The target is an archaeal (2Fe-2S)-binding protein. The site is an acidic helix and its neighbouring loops, with some tyrosines and leucines among the charges.

Target sequence: MSDPDTYTLEFVEEGRTIDCAADEYVLDAALEADVEIPYSCLMGICTICSARVEGDIDQSEGAALTEPEIQRGYALTCIGYPRSDLRILTSEGP

Starting nanobody (VHH): QVQLQESGGGLVQAGGSLRLSCAASGTISPSRVWGWYRQAPGKEREFVATINNLLITDYADSVKGRFTISRDNAKNTVYLQMNSLKPEDTAVYYCAVFRRLSPRLESRVLYWGQGTQVTVSS

Predicted complex (target, then binder):
């Protein structure tokens, strides 16, 4: 009843689909489901964890992507929360 | 479902040392905070220590200078080195992994361990 919404994350290239709660980071959900995403800083200040994401993702905690990169669909998975079901292309960085 | 398994507990004389380990059954994101709590019989569970992804640590006042938390992300394991043990340290020790950055808040715990008994005799 008061549980956070749960969304489906589709990792297109990996052929994997996993669940992710709206209050969990996409990177954490991926790694804990054994979907490999590179990472370094874990704080949204570098782009190593970036991926191309279709859907609504809240990455307001991050600072490493420029506005044009965000408009092209790139997101920092290490500090991104899903706000809808997402399709994720992990090989695509800015 | 990830499970946390503590080990290293036991009976020890006052002034002695123990090293607790807690291993996860699956991958834990390196961004998670790990912690240790303890509960003595008839008492509320209390905070002992946390360590975050930057290896920044926090300790309850009652254990500062005596206990050291550390982590090994490659092994999905957290440790608690307990030195200069006192009878007051007798408790069941639980490891915890937090949902988000939230040291000390039990409501933010994602996984609890099963607990390991530590008994310090005088």
């Amino acid at each position: 009843m008061s549980d956070p919404d749960t969304y489906t994350l589709e990792f297109v290239e990996e052929g994997r689909t996993i669940d992710c709660a709206a209050d969990e980071y996409v990177l954490d959900a991926a790694l804990e489901a054994d979907v490999e995403i590179p990472y370094s800083c874990l704080m949204g200040i570098c782009t190593i964890c970036s991926a191309r994401v279709e859907g609504d993702i809240d990455q307001s905690e991050g600072a490493a992507l420029t506005e044009p990169e965000i408009q092209r669909g790139y997101a920092l998975t290490c500090i991104g929360y899903p706000r809808s079901d997402l399709r994720i292309l992990t090989s695509e960085g800015p | 479902q990830v499970q946390l398994q503590e080990s290293g507990g036991g009976l020890v004389q006052a002034g002695g040392s123990l090293r607790l380990s807690c291993a996860a059954s699956g991958t834990i994101s390196p961004s998670r905070v790990w912690g240790w709590y303890r509960q003595a019989p008839g008492k509320e569970r209390e905070f002992v220590a946390t360590i975050n992804n930057l290896l920044i640590t926090d300790y309850a006042d009652s254990v500062k200078g005596r206990f050291t938390i550390s982590r090994d992300n490659a092994k999905n394991t957290v440790y608690l080195q307990m030195n200069s043990l006192k009878p007051e340290d007798t408790a069941v020790y639980y490891c915890a992994v937090f949902r988000r950055l939230s040291p000390r808040l039990e409501s933010r715990v994602l996984y609890w361990g099963q607990g390991t008994q530590v008994t310090v005799s005088s």

Every structure and outcome here comes from computational prediction, and none has been measured. Numbering runs sequentially along each chain rather than following an antibody scheme.

## Mutant 1: P30I+S31M

In the binder's CDR1, P30 rests on target Y39, while S31 hydrogen-bonds to target D28 and touches L42. With both replaced, the mutant ranks worse than the start. It has no reliable pose, so lost hydrogen bonding and added bulk are only possible explanations.

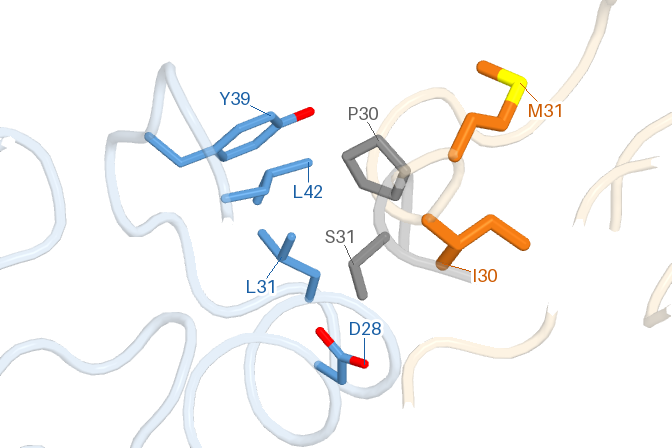
P30I+S31M beside target D28, L31, Y39 and L42, with old side chains gray, new ones orange and target residues blue. In every panel, a dashed line is a polar contact in that particular model; some don't hold up in repeat predictions, and the text doesn't count them.

## Mutant 2: T27R+L110K

CDR1's T27 lies against target E32 and hydrogen-bonds to D34, while CDR3's L110 has no lasting contact. The pair is predicted to strengthen binding and becomes the running best. R27 leans on target L31 and forms a salt bridge with E36, K110 pairs with target E24, and binder Y111 gains a hydrogen bond to target E32. Long, positive side chains probably suit this acidic surface, though neither mutation can be credited alone.

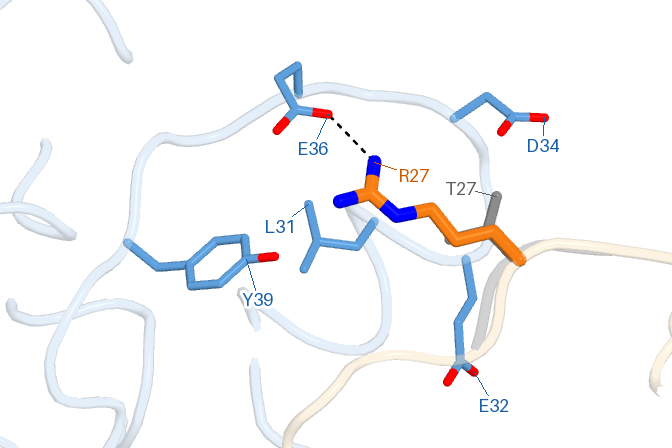
T27R with target L31, E32, D34, E36 and Y39.

## Mutant 3: R100P+Y111H

In CDR3, R100 sits against target Y25, and Y111 hydrogen-bonds to target E32. This mutant ranks better, so both mutations carry forward. P100 nestles against target E24, Y25 and Y81, H111 keeps no consistent contact, and binder R32 adds a salt bridge to target D28. Proline may fit the tyrosine rings while stiffening the loop, but its share of the gain is not isolated.

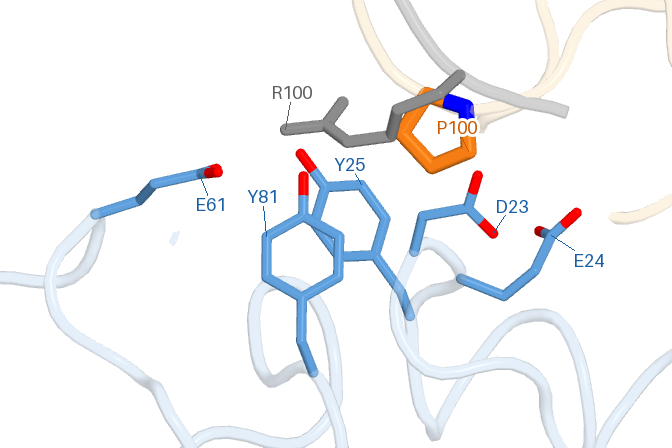
R100P near target D23, E24, Y25, E61 and Y81.

## Mutant 4: R27S

Serine replaces the binder arginine that contacts target L31 and E36. The mutation is expected to hurt badly, and no dependable pose emerges. Serine presumably lacks both the reach and the charge to pair with E36.

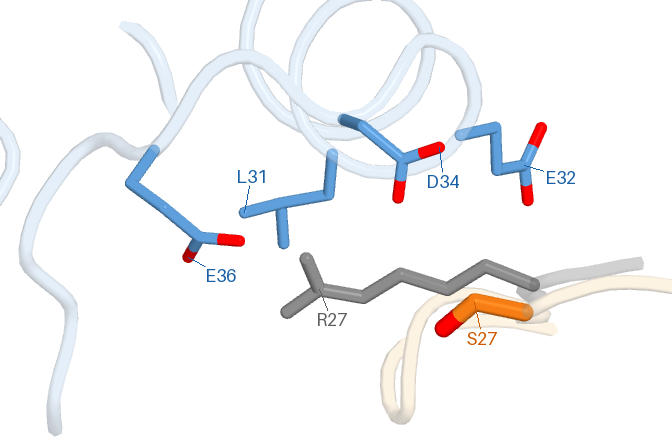
R27S laid onto the earlier design's pose, with target L31, E32, D34 and E36.

## Mutant 5: P30F

In the running best, binder P30 touches target Y39 and L42. Phenylalanine here ranks far worse, and the binder's placement becomes uncertain. Although the neighbours are hydrophobic, the large ring may not fit, or CDR1 may need proline's backbone constraint.

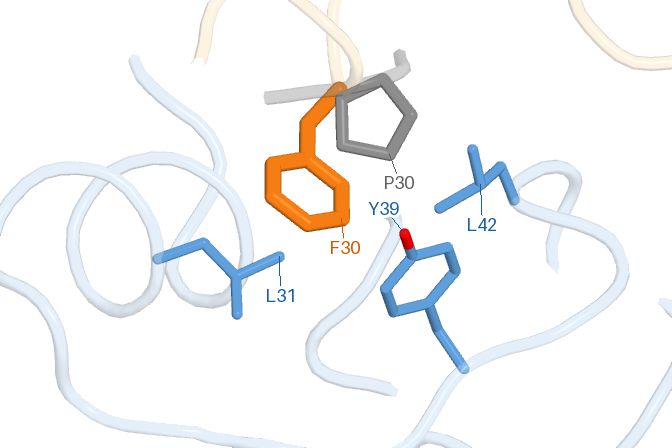
P30F beside target L31, Y39 and L42.

## Mutant 6: S31F+P100S

Binder S31 contacts target D28 and L42, and binder P100 meets target E24, Y25 and Y81. Together the mutations are predicted to weaken binding. The pose shifts, leaving F31 without a stable contact and S100 only grazing the target.

Binder R27 trades target L31 and E36 for a salt bridge to D28. Binder S29 loses its hydrogen bond to D28 and touches L31, and binder I28 gains a backbone hydrogen bond to target E32. The new contacts apparently fail to repay the losses.

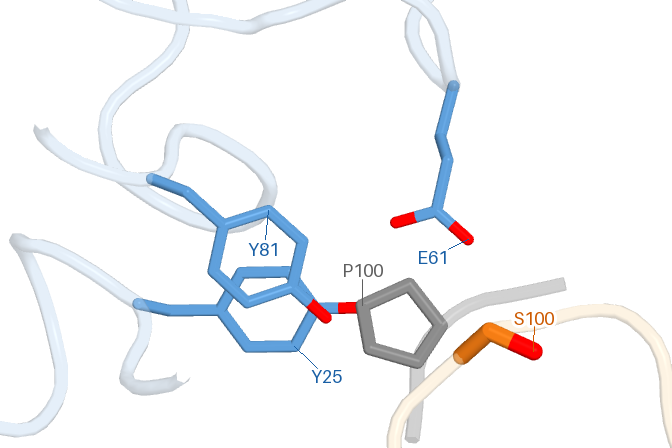
P100S with target Y25, E61 and Y81, the old binder laid onto the new pose.

## Mutant 7: S31L+L101R

Binder S31 hydrogen-bonds to target D28 and touches L42, while CDR3's L101 brushes target Y25, E61 and Y81. The result ranks far worse than the running best. The new leucine lies against target L27, D28 and L42, and R101 finds no regular partner. Binder R27 loses its salt bridge to target E36, R32 its bridge to D28, and P30 its contact with L42. Bulk at position 31 may be disturbing the rest of CDR1.

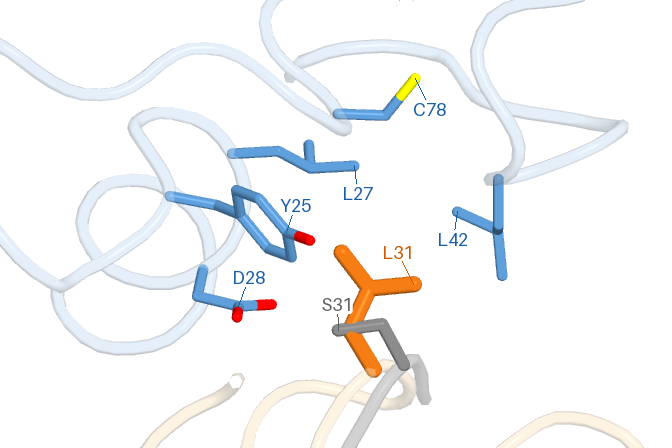
S31L among target Y25, L27, D28, L42 and C78.

## Mutant 8: P30M

Flexible methionine replaces the binder proline beside target Y39 and L42. Predicted binding weakens sharply, with no trustworthy pose. Since flexible and aromatic replacements both fare poorly, proline's compact shape or rigidity probably matters more than hydrophobicity.

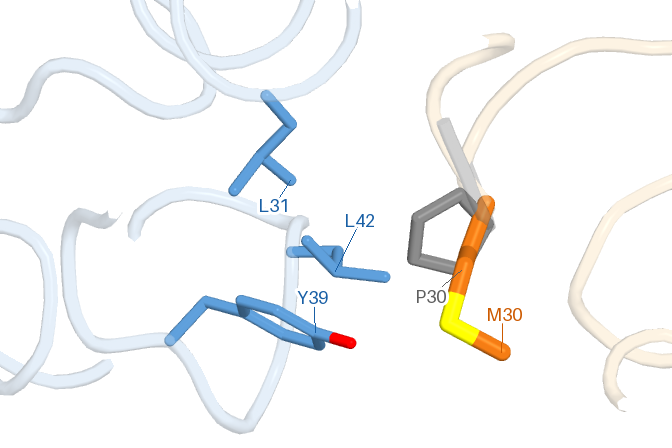
P30M placed on the earlier design's pose, with target L31, Y39 and L42.

## Mutant 9: P100L

Binder P100, seated against target E24, Y25 and Y81, becomes leucine. This ranks far worse, and the complex is too uncertain to read contacts from. As a lone mutation, it suggests that a nonpolar side chain is not enough here and that the proline ring shapes CDR3.

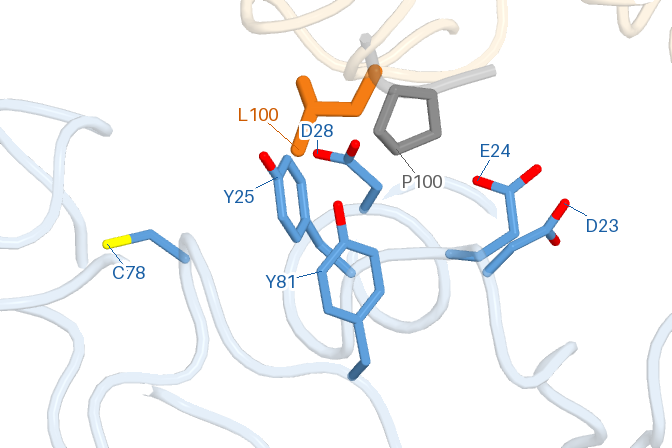
P100L overlaid on the earlier design's pose, with target D23, E24, Y25, D28, C78 and Y81.

## Mutant 10: N53S

CDR2's N53 makes only glancing contact with target L42. Shortening it to serine is expected to help, and this becomes the running best. S53 has no persistent contact with the target, so the contacts do not explain the gain.

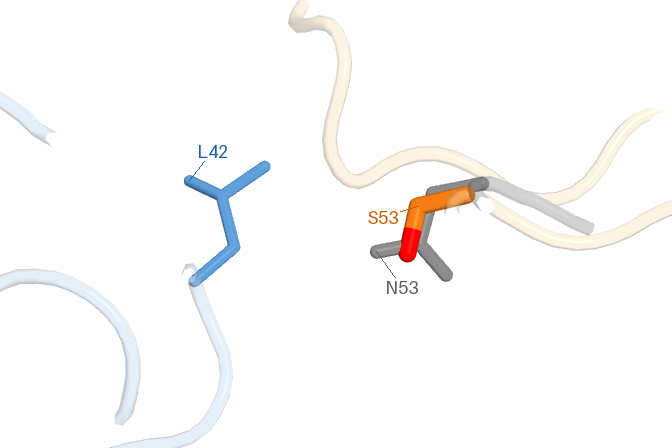
N53S with target L42.

## Mutant 11: R27T+P100G

Binder R27 reaches target L31 and E36, while binder P100 rests on target E24, Y25 and Y81. Changing both ranks far worse. T27 keeps the L31 contact and hydrogen-bonds to target D34, but the salt bridge is gone and G100 no longer holds on to the target. Lost charge pairing and a looser CDR3 could both contribute.

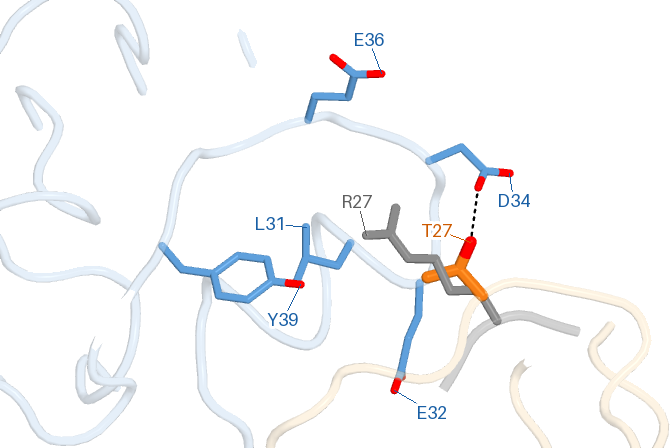
R27T near target L31, E32, D34, E36 and Y39.

## Mutant 12: R27T+K110D

Binder R27 and K110 form salt bridges with target E36 and E24, respectively. These replacements are predicted to weaken binding greatly, and no clear pose is found. A likely reason is that both positive charges disappear while aspartate brings a negative one near E24.

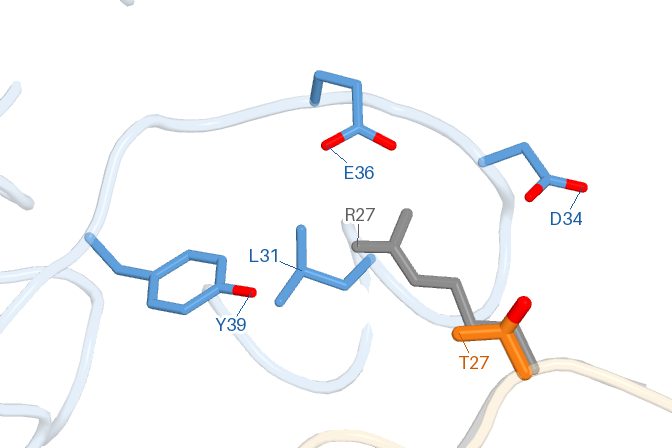
R27T laid onto the earlier design's pose, with target L31, D34, E36 and Y39.

## Mutant 13: P30I+K110D

Binder P30 lies on target Y39 and L42, and binder K110 pairs with target E24. The combination ranks far worse and cannot be placed reliably. Altered CDR1 shape and charge repulsion are both plausible, but K110D is never tested alone.

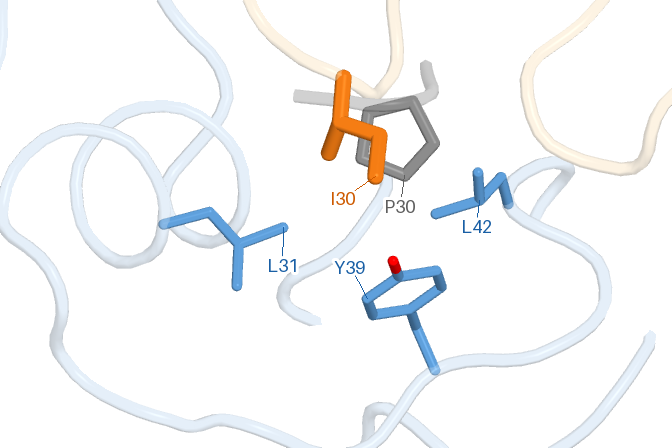
P30I beside target L31, Y39 and L42.

## Mutant 14: P100G+K110R

Binder P100 and K110 both contact target E24, with the proline also meeting Y25 and Y81. The pair is expected to hurt considerably. R110 preserves the E24 salt bridge and binder R99 gains one to target D23, yet G100 only skims the tyrosines. That points toward the loss of proline, in line with P100L.

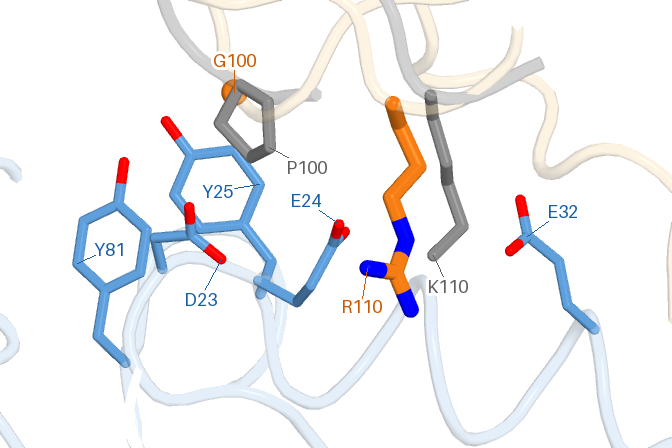
P100G+K110R with target D23, E24, Y25, E32 and Y81.

## Mutant 15: R27W+R32N

In CDR1, R27 contacts target L31 and E36, and R32 forms salt bridges with target E24, D28 and E32. The mutant ranks far worse, without a credible pose. Neither replacement is charged, which probably leaves these acidic residues short of partners.

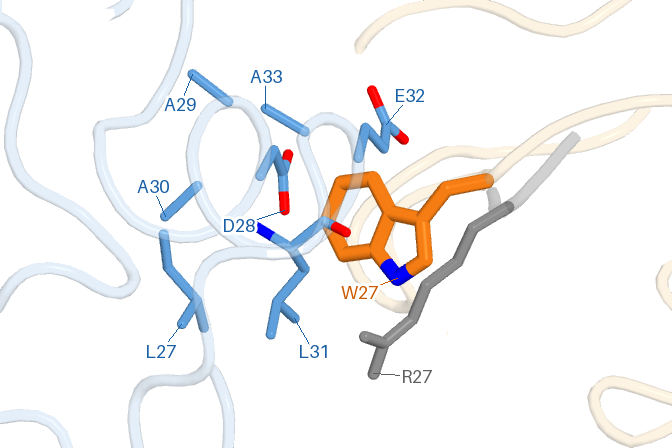
R27W on the earlier design's pose, with target L27, D28, A29, A30, L31, E32 and A33.

## Mutant 16: S29A+R32S

Binder S29 hydrogen-bonds to target D28 and has a backbone hydrogen bond with E32, while binder R32 pairs with both acids and E24. A large loss of binding is predicted, and the pose is unresolved. Removing the hydroxyl at 29 and the charge at 32 likely breaks up the polar network on the helix, though their effects cannot be separated.

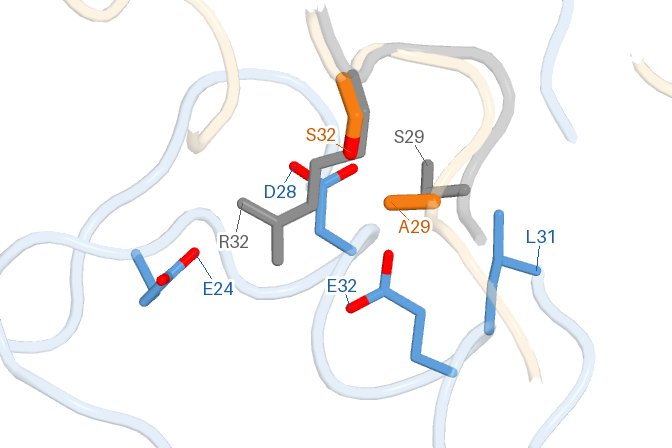
S29A+R32S laid onto the earlier design's pose, with target E24, D28, L31 and E32.

## What the predictions favor

The best design overall is mutant 10, carrying T27R+N53S+R100P+L110K+Y111H. It ranks far better than the start, and its interface is predicted with confidence.

Final sequence: QVQLQESGGGLVQAGGSLRLSCAASGRISPSRVWGWYRQAPGKEREFVATINSLLITDYADSVKGRFTISRDNAKNTVYLQMNSLKPEDTAVYYCAVFRPLSPRLESRVKHWGQGTQVTVSS

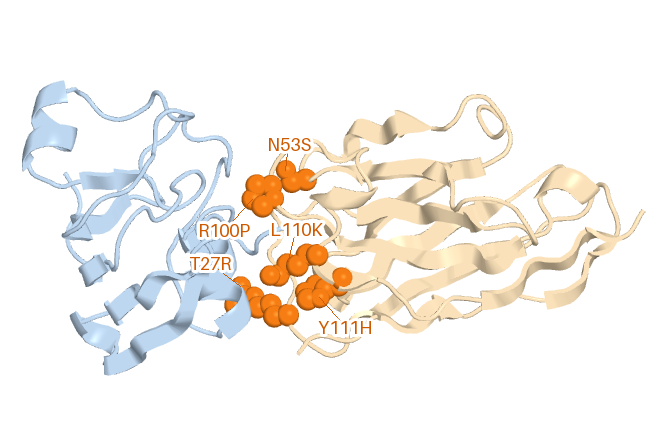
The final complex, with the target pale blue, the binder pale orange and side chains that differ from the start as orange spheres.

The predictions favor long, positive binder side chains facing the target's acids: R27 at E36, R32 at E24, D28 and E32, R99 and K110 at E24, and R108 at D23. Of these, only R27 is tested by a single mutation. Charge is not preferred everywhere, as the best design has proline in place of arginine at 100.

At the nonpolar patches, they favor compact, rigid residues, with binder P30 against target Y39 and L42 and binder P100 against target Y25 and Y81. Binder L54 adds a contact with target M43. Small serines at binder positions 29 and 31 supply hydrogen bonds to target D28, and serine outranks asparagine at 53 for no evident reason.

On this evidence, avoid replacing either proline or removing the charge at 27. Combinations that put bulk at 31, neutralize 32 or introduce an acid at 110 also rank worse.